The surface covered by the binder on its target, a phosphoribosyltransferase domain-containing protein from Ereboglobus, was a largely hydrophobic patch with polar edges, formed by two helices, a short strand and nearby loops. The binder was an 82-residue miniprotein. All structures and outcomes described here were computed, and none was measured.

Target sequence: MTPLAFEMISARLRAWQFPGGIDGVVGIASGGVVPAALAAHQLGVGMRVIALNYRDEKNEPRHAEPVLLGSAPDLGAWKRVLLVDDVWVSGKSWRAARALLPETIEVLPFVMKGKVDFALISDINGCVMWPWKTYPQTE

Starting binder sequence: GFSFLDLLSEVFPEDELEIFMEILKQMPKEAKKVNPKRVKSKDFSDNIKQVIDAFLKDHSDLSPEEREKKTDEMVEKFLKEL

Backbone model:
Amino acid sequence: MTPLAFEMISARLRAWQFPGGIDGVVGIASGGVVPAALAAHQLGVGMRVIALNYRDEKNEPRHAEPVLLGSAPDLGAWKRVLLVDDVWVSGKSWRAARALLPETIEVLPFVMKGKVDFALISDINGCVMWPWKTYPQTE
Amino acid sequence: GFSFLDLLSEVFPEDELEIFMEILKQMPKEAKKVNPKRVKSKDFSDNIKQVIDAFLKDHSDLSPEEREKKTDEMVEKFLKEL
């Protein structure tokens, strides 16, 4: 796994060309919360969080499809939002979160890592270690 | 002692909490560097509240009301210690 320095992530965020006209940011918990906070601060907007439940404490799927944990966030008067996750592999989590947000809101993607043109990091292969997470050492 | 870190350690792994707090402390700095309008104080504290609430939701079984109260306490202490 490749450890990522926050300074590198910060530098890429400063250079990133976010879409114009973003009213707010929605982070997909839990991996997307810190990324959404960073994007919201770069954009000068507020944020909300949406939580989906795919797995339990034993790393087993709880449901055949993602389920909203609690109420959907109140987006108020936001018309154009950035929906943020940490990693895009197939986009399943992102699309599930999008489906739970109002259809009247324009929703644009941003992720920290993936093989997509809206990923901050698309040039590092394999798994990464985020500077805001801890990882167990195993033999 | 009864500090922000003591409150958080009841619900988080301590290592992740320390890293998380260092990231949070840098957030206004990054906003100033990129967006010249910068994040207003209200937006910054509201965004910190969203992050802490999400962390508590993921790491505890608190009711929504209990989580809101604990989140407000933690936000207040974090901002005070900043």
């Amino acid at each position: 796994m490749t450890p990522l320095a926050f300074e590198m992530i910060s530098a890429r965020l400063r250079a990133w060309q976010f879409p114009g006209g973003i009213d707010g940011v929605v982070g997909i918990a839990s991996g997307g919360v810190v990324p959404a906070a960073l994007a919201a601060h770069q954009l000068g907007v507020g944020m909300r969080v949406i939580a989906l439940n795919y797995r339990d404490e034993k790393n087993e799927p709880r449901h055949a499809e993602p389920v909203l944990l609690g109420s959907a966030p109140d987006l108020g008067a936001w018309k154009r939002v950035l929906l943020v996750d940490d990693v895009w592999v197939s986009g399943k989590s992102w699309r599930a979160a999008r489906a739970l947000l109002p259809e009247t809101i324009e929703v644009l993607p941003f992720v920290m890592k993936g093989k997509v043109d809206f990923a901050l990091i698309s040039d590092i292969n394999g798994c990464v270690m985020w500077p805001w997470k801890t990882y167990p050492q195993t033999e | 002692g009864f500090s922000f870190l003591d409150l958080l350690s009841e619900v988080f792994p301590e290592d992740e909490l320390e890293i998380f707090m260092e990231i949070l402390k840098q957030m206004p700095k990054e906003a100033k560097k990129v967006n010249p309008k910068r994040v207003k104080s209200k937006d910054f504290s509201d965004n910190i509240k969203q992050v802490i609430d999400a962390f508590l939701k993921d790491h505890s079984d608190l009711s929504p009301e209990e989580r809101e109260k604990k989140t407000d306490e933690m936000v207040e202490k974090f901002l005070k210690e900043l």

At the start, the binder's first helix lay across target Thr134, Trp132, Phe6, His41 and Arg14, while its second met target His41, Val33 and the stretch from Val45 to Val49. Each variant was made by editing the best design so far.

## Variant 1: positions 12 and 39

For the Phe12Asn and Val39Ala variant, predicted binding to the target improved. Both positions lay in binder loops. Residue 12 made no lasting contact in either form, and residue 39 only grazed target His41 before and after, so the contacts did not explain the gain. Both edits were carried forward.

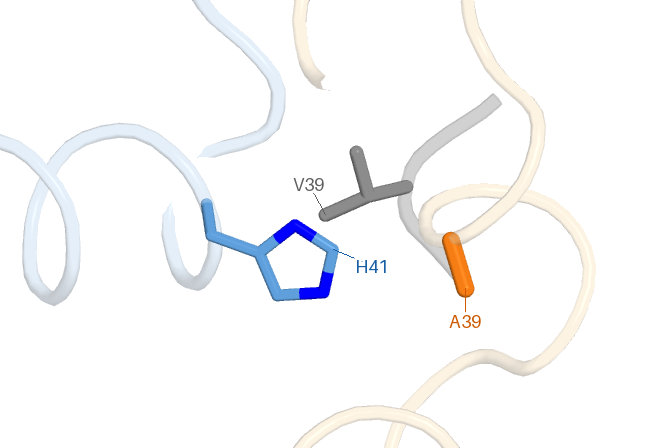
Val39Ala beside target His41, with the old side chain in gray, the new one in orange and the target in blue. In every panel, a dashed line is a polar contact in that particular model; the text counts only contacts that most of the models share.

## Variant 2: positions 8, 24, 33 and 57

Leu8Ile, Leu24Glu, Lys33Leu and Lys57Asn left the binder's modelled hold much looser than that of the best design so far. Lys33 had rested against target Arg14 despite their like charges, Lys57 had brushed target Leu69, and neither original leucine had made steady contact. The variant could not be placed reliably, which left the cause unclear, and it was discarded.

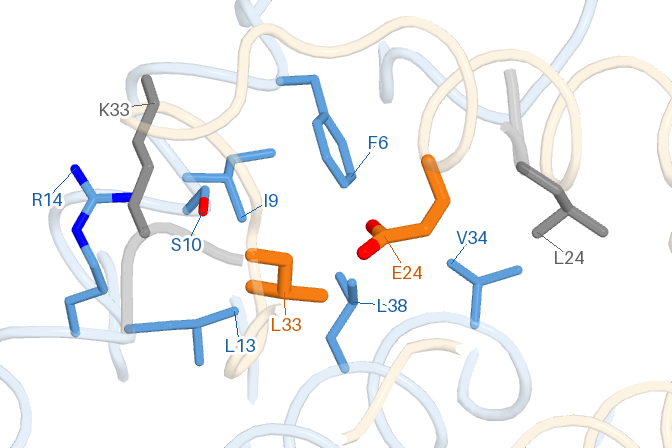
Lys33Leu and Leu24Glu, with target residues including Phe6, Arg14 and Leu38.

## Variant 3: positions 8 and 26

Leu8Arg and Gln26His rendered the binder less potent in predicted binding. Loop residue 8 still had no steady partner, but histidine lost the packing of Gln26 against target Phe6. The binder shifted, gaining a contact with target Gly46 while losing packing on Ser10, Ala37 and Thr134. Gln26 may therefore have helped seat the first helix. Neither edit was kept.

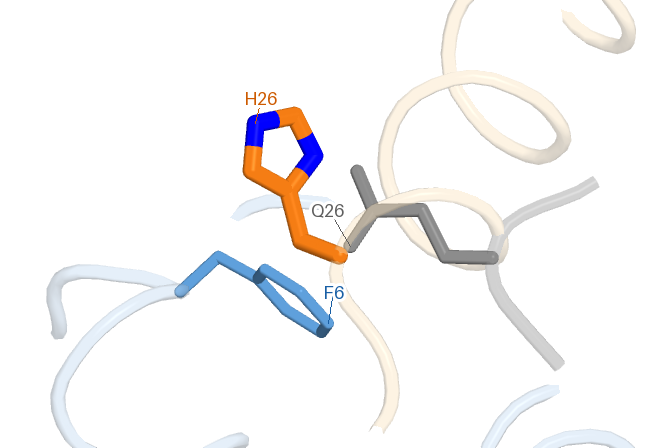
Gln26His beside target Phe6.

## Variant 4: positions 16, 30, 31 and 58

Next came Glu16Ser, Glu30Leu, Ala31Thr and Asp58Glu, which greatly worsened computed binding. Serine lost the hydrogen bond to target Thr134, and leucine still packed against target Phe6 and Ser10 but could not form the salt bridge to Arg14. In the shifted complex, Thr31 only skimmed target His41, where alanine had packed, while residue 58 kept its hydrogen bond to target Ser30. The two lost polar links plausibly contributed, and the edits were dropped.

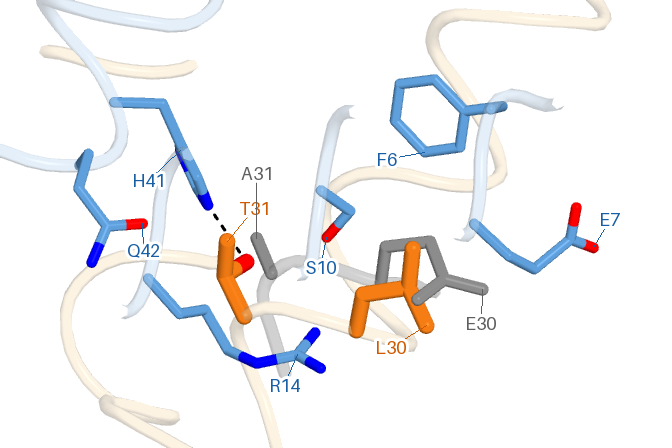
Glu30Leu and Ala31Thr, with target residues including Ser10, Arg14 and His41.

## Variant 5: positions 30 and 33

Glu30Arg and Lys33Ala appeared to leave predicted affinity lower. Alanine removed one positive charge from beside target Arg14, along with its packing, but arginine introduced another in place of the salt bridge. The binder moved and lost contacts with target Phe6 and Pro131, although it gained others. Repulsion may have played a part, and the variant was set aside.

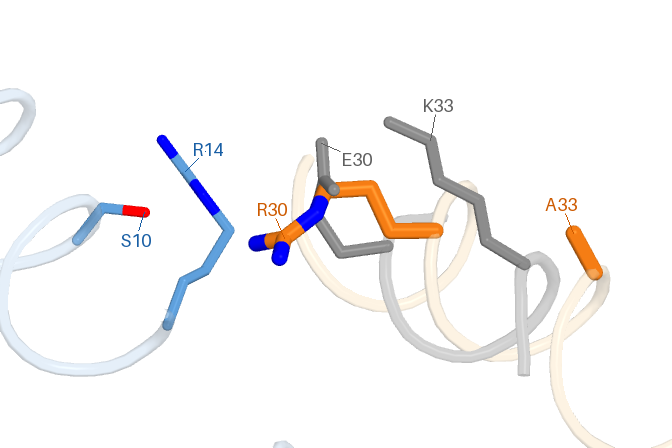
Glu30Arg and Lys33Ala near target Ser10 and Arg14.

## Variant 6: positions 30 and 44

Glu30Gln and Phe44Lys strongly disfavored binding in the model. No reliable complex emerged, and neither edit was retained. Glutamine lacked the charge that had paired with target Arg14, while lysine replaced a second-helix aromatic ring that had lain against target His41. Either loss could have been responsible.

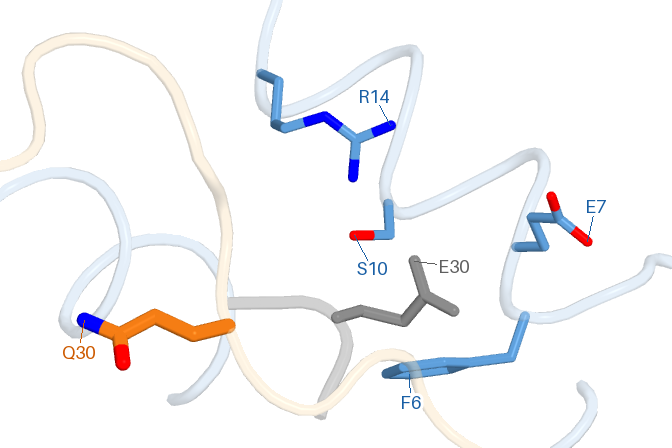
Glu30Gln with target Phe6, Glu7, Ser10 and Arg14.

## Variant 7: positions 23 and 47

For the Ile23Trp and Asn47Met variant, predicted binding deteriorated sharply. Ile23 had fitted against target Pro131 and Trp132, where tryptophan may have been too bulky. Asn47 had hydrogen-bonded to the backbone of target Val45 and Met47, a role unsuited to a methionine side chain. The binder's position became uncertain, and the edits were abandoned.

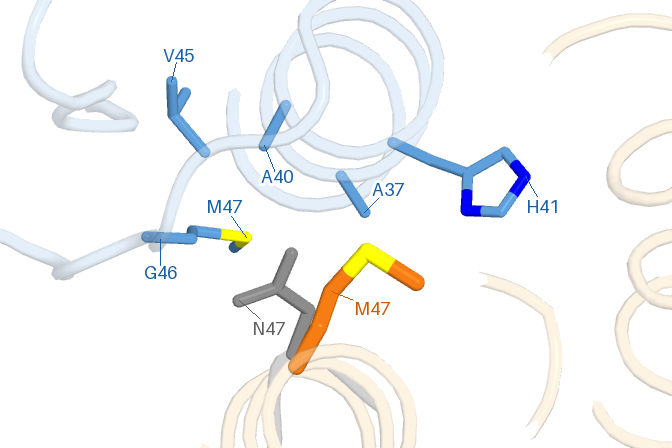
Asn47Met among target residues including His41, Val45, Gly46 and Met47.

## Variant 8: positions 27, 39, 44 and 54

Met27Val, Ala39Pro, Phe44Ala and Ala54Ile left the computed hold far looser. Smaller side chains replaced those covering target Ala37, Leu38 and His41, a larger one replaced the alanine against target Val33 and Val49, and proline constrained a binder loop. Both gaps and crowding were plausible, but no dependable arrangement was obtained to distinguish them. None of the edits was kept.

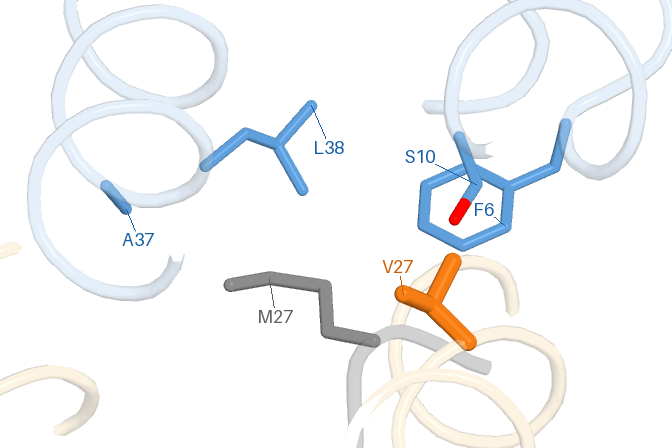
Met27Val with target Phe6, Ser10, Ala37 and Leu38.

## Variant 9: positions 4, 26, 30 and 50

Phe4Thr, Gln26Tyr, Glu30Gln and Gln50Met were predicted to make the binder much less potent. As the binder shifted, Tyr26 scarcely reached target Phe6, and Gln30 lost the salt bridge to target Arg14 and most of its packing. Met50 added contact with target Arg48, while residue 4 remained unengaged. The weakened grip of the first helix probably outweighed that addition, and the variant was dropped.

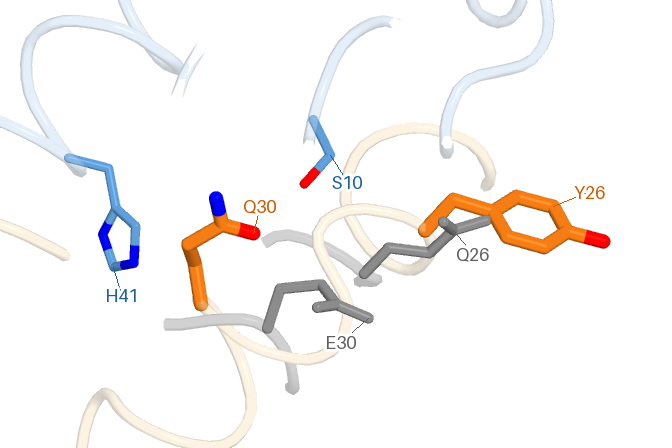
Glu30Gln and Gln26Tyr with target Ser10 and His41.

## Variant 10: positions 16, 20, 31 and 39

The next edits were Glu16Lys, Phe20Lys, Ala31Asn and Ala39Pro, which severely worsened expected binding. Glu16 had hydrogen-bonded to target Thr134, and Phe20 and Ala31 had packed against target Val34 and His41, respectively. Burying lysine against valine would probably be costly, although the model gave no trustworthy placement to confirm this. The edits went no further.

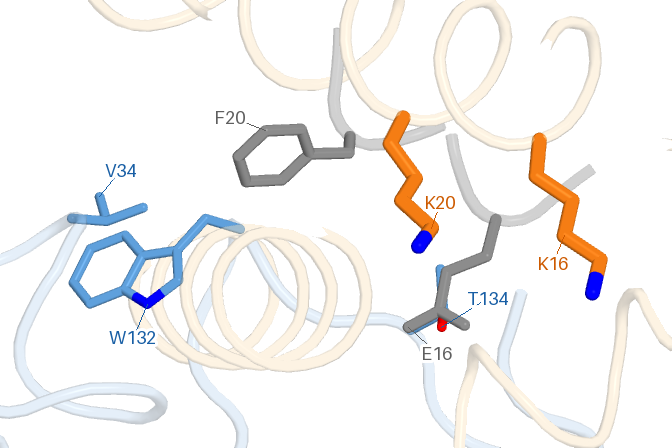
Glu16Lys and Phe20Lys with target Val34, Trp132 and Thr134.

## Variant 11: positions 16, 26, 27 and 47

Glu16Ala, Gln26Tyr, Met27Phe and Asn47His seemed to leave modelled affinity far lower. They replaced the hydrogen-bonding partners of target Thr134, Val45 and Met47, and put rigid rings where flexible side chains had met target Phe6, Ala37 and Leu38. Without a credible complex these effects could not be separated, and the variant was discarded.

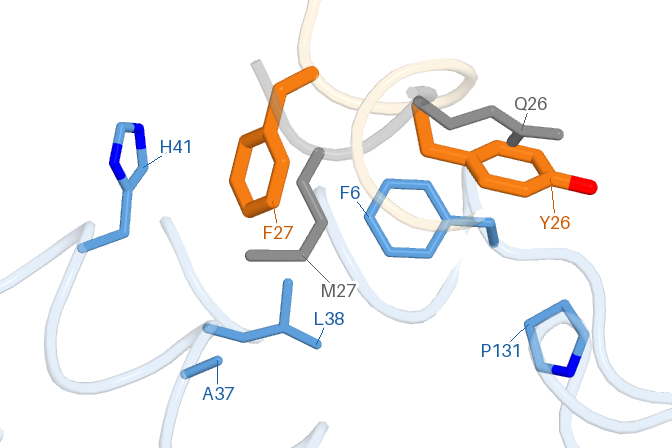
Met27Phe and Gln26Tyr, with target residues including Phe6, Ala37 and Leu38.

## Variant 12: positions 30 and 43

Glu30His and Asp43Asn favored predicted binding. Histidine gave up the salt bridge to target Arg14, but hydrogen-bonded to target Ser10 and Gln42 and packed against Ser10, Leu13 and Leu38. A ring with polar nitrogens may have suited this mixed surface. In the second helix, Asn43 kept contact with target Val45 and added Gly46. Both edits were carried forward, although their contributions were not isolated.

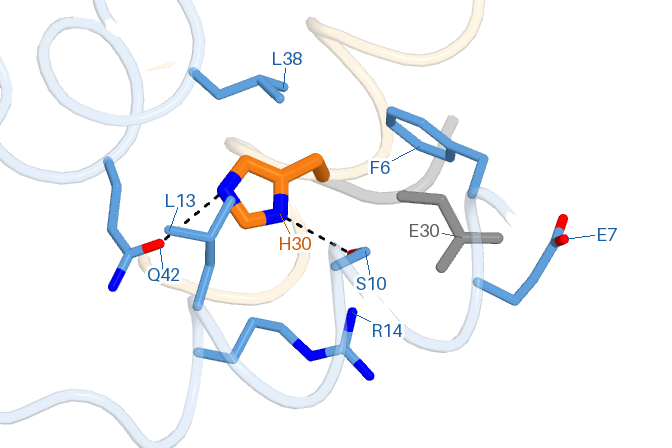
Glu30His among target residues including Ser10, Leu13, Arg14, Leu38 and Gln42.

## Variant 13: positions 38 and 47

For the Arg38Lys and Asn47His variant, computed binding deteriorated greatly. Both original residues had hydrogen-bonded to the target backbone, Arg38 from a loop to Gln42, and Asn47 to Val45 and Met47. Such bonds depend on reach and direction, which even similar polar residues may not have reproduced. The binder had no convincing placement, and neither edit was kept.

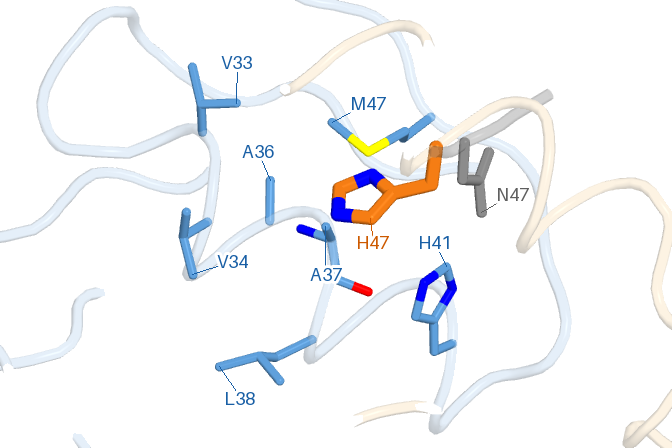
Asn47His with target residues including Ala37, His41 and Met47.

## Variant 14: positions 6, 16, 19 and 22

Asp6Lys, Glu16Gln, Ile19Leu and Glu22Asn left the predicted hold tighter. In the best design so far, Glu16 and Ile19 had only packed against target Thr134. Gln16 now hydrogen-bonded to that threonine and to the backbone of target Trp132 and Thr134, perhaps because an amide can both donate and accept. Leu19 spread across target residues 132 to 134, and binder Val11 reached target Pro136. Residues 6 and 22 made no steady contact. All four edits were carried forward.

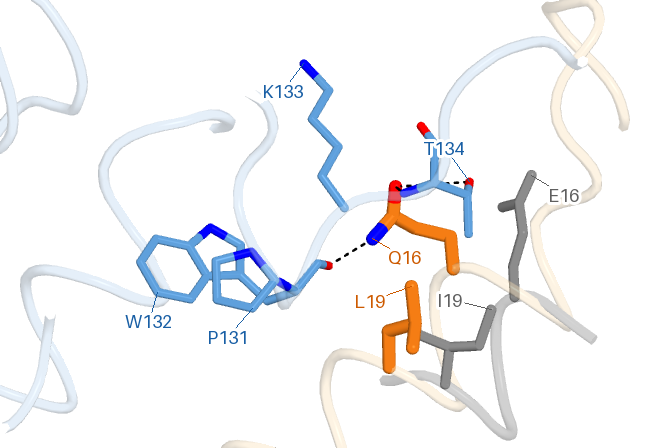
Ile19Leu and Glu16Gln beside target Pro131, Trp132, Lys133 and Thr134.

## Variant 15: positions 11, 19, 30 and 58

Val11Phe, Leu19Glu, His30Glu and Asp58Asn rendered the binder less potent in the model. Residue 11 lost target Pro136, and residue 19 lost target Lys133. Glu30 regained the salt bridge to target Arg14 but surrendered Leu13 and Gln42, while Asn58 preserved the bond to target Ser30. The result was consistent with a preference for His30, without proving it, and the edits were dropped.

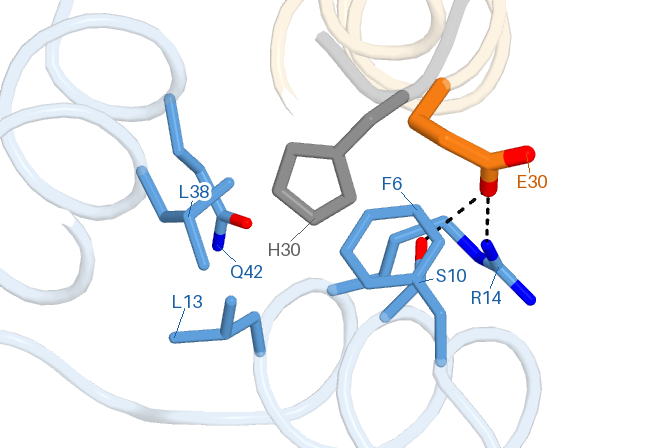
His30Glu with target residues including Ser10, Leu13, Arg14 and Gln42.

## Variant 16: positions 9 and 33

Ser9Gly and Lys33Glu together worsened predicted binding. Glutamate turned the like-charge pairing with target Arg14 into a salt bridge, but forfeited the bridge that Lys33 by then made with target Glu7. Binder Arg38 also lost contact with target Leu43. Residue 9 had no steady partner in either form, although glycine may have loosened its loop. Neither edit was retained.

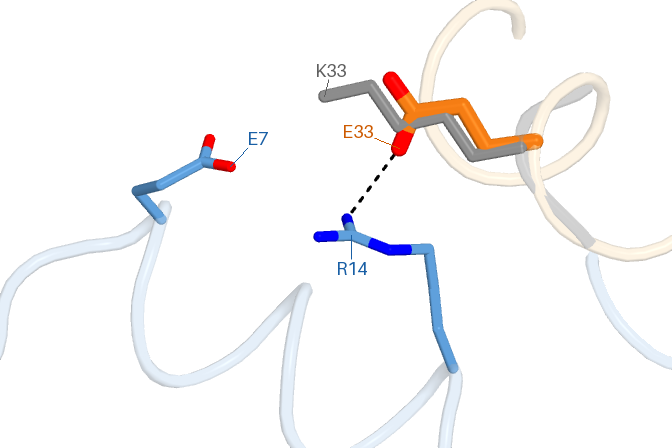
Lys33Glu with target Glu7 and Arg14.

## The resulting design

Variant 14 was the best overall, with predicted binding far better than at the start. It carried Asp6Lys, Phe12Asn, Glu16Gln, Ile19Leu, Glu22Asn, Glu30His, Val39Ala and Asp43Asn.

Final binder sequence: GFSFLKLLSEVNPEDQLELFMNILKQMPKHAKKVNPKRAKSKNFSDNIKQVIDAFLKDHSDLSPEEREKKTDEMVEKFLKEL

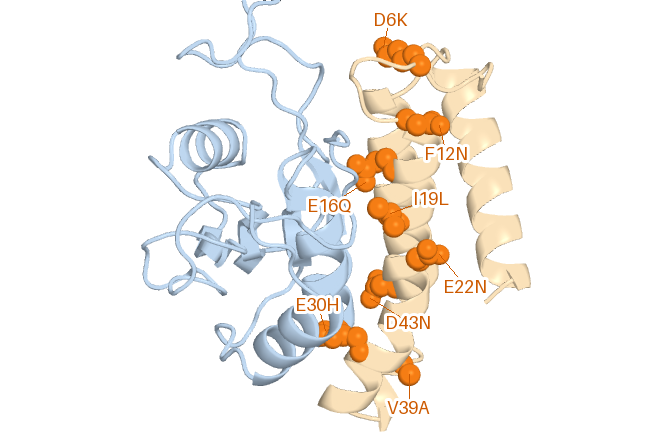
The final complex, with the target in pale blue, the binder in pale orange and side chains that differ from the start as orange spheres.

Because every variant combined edits, preferences at single positions remained inferences. Overall, the predictions favored a hydrophobic center bordered by well-placed hydrogen bonds. In the first helix, Leu19, Phe20, Ile23 and Met27 covered target Trp132, Val34, Phe6 and Ala37. In the second, Phe44 met target His41, while the smaller Val51 and Ala54 lay against target Val33. Around them, the favored polar groups were an amide at position 16 for the target loop at Thr134, histidine at 30 for target Ser10 and Gln42, lysine at 33 for target Glu7, and Arg38 and Asn47 for the target backbone.

The predictions disfavored variants that replaced binder Gln26, Met27, Lys33, Phe44 or Asn47, introduced charge at 19 or 20, or added bulk at 23, 31 or 54. They also gave no reason to pursue a salt bridge to target Arg14 at the expense of neighboring contacts.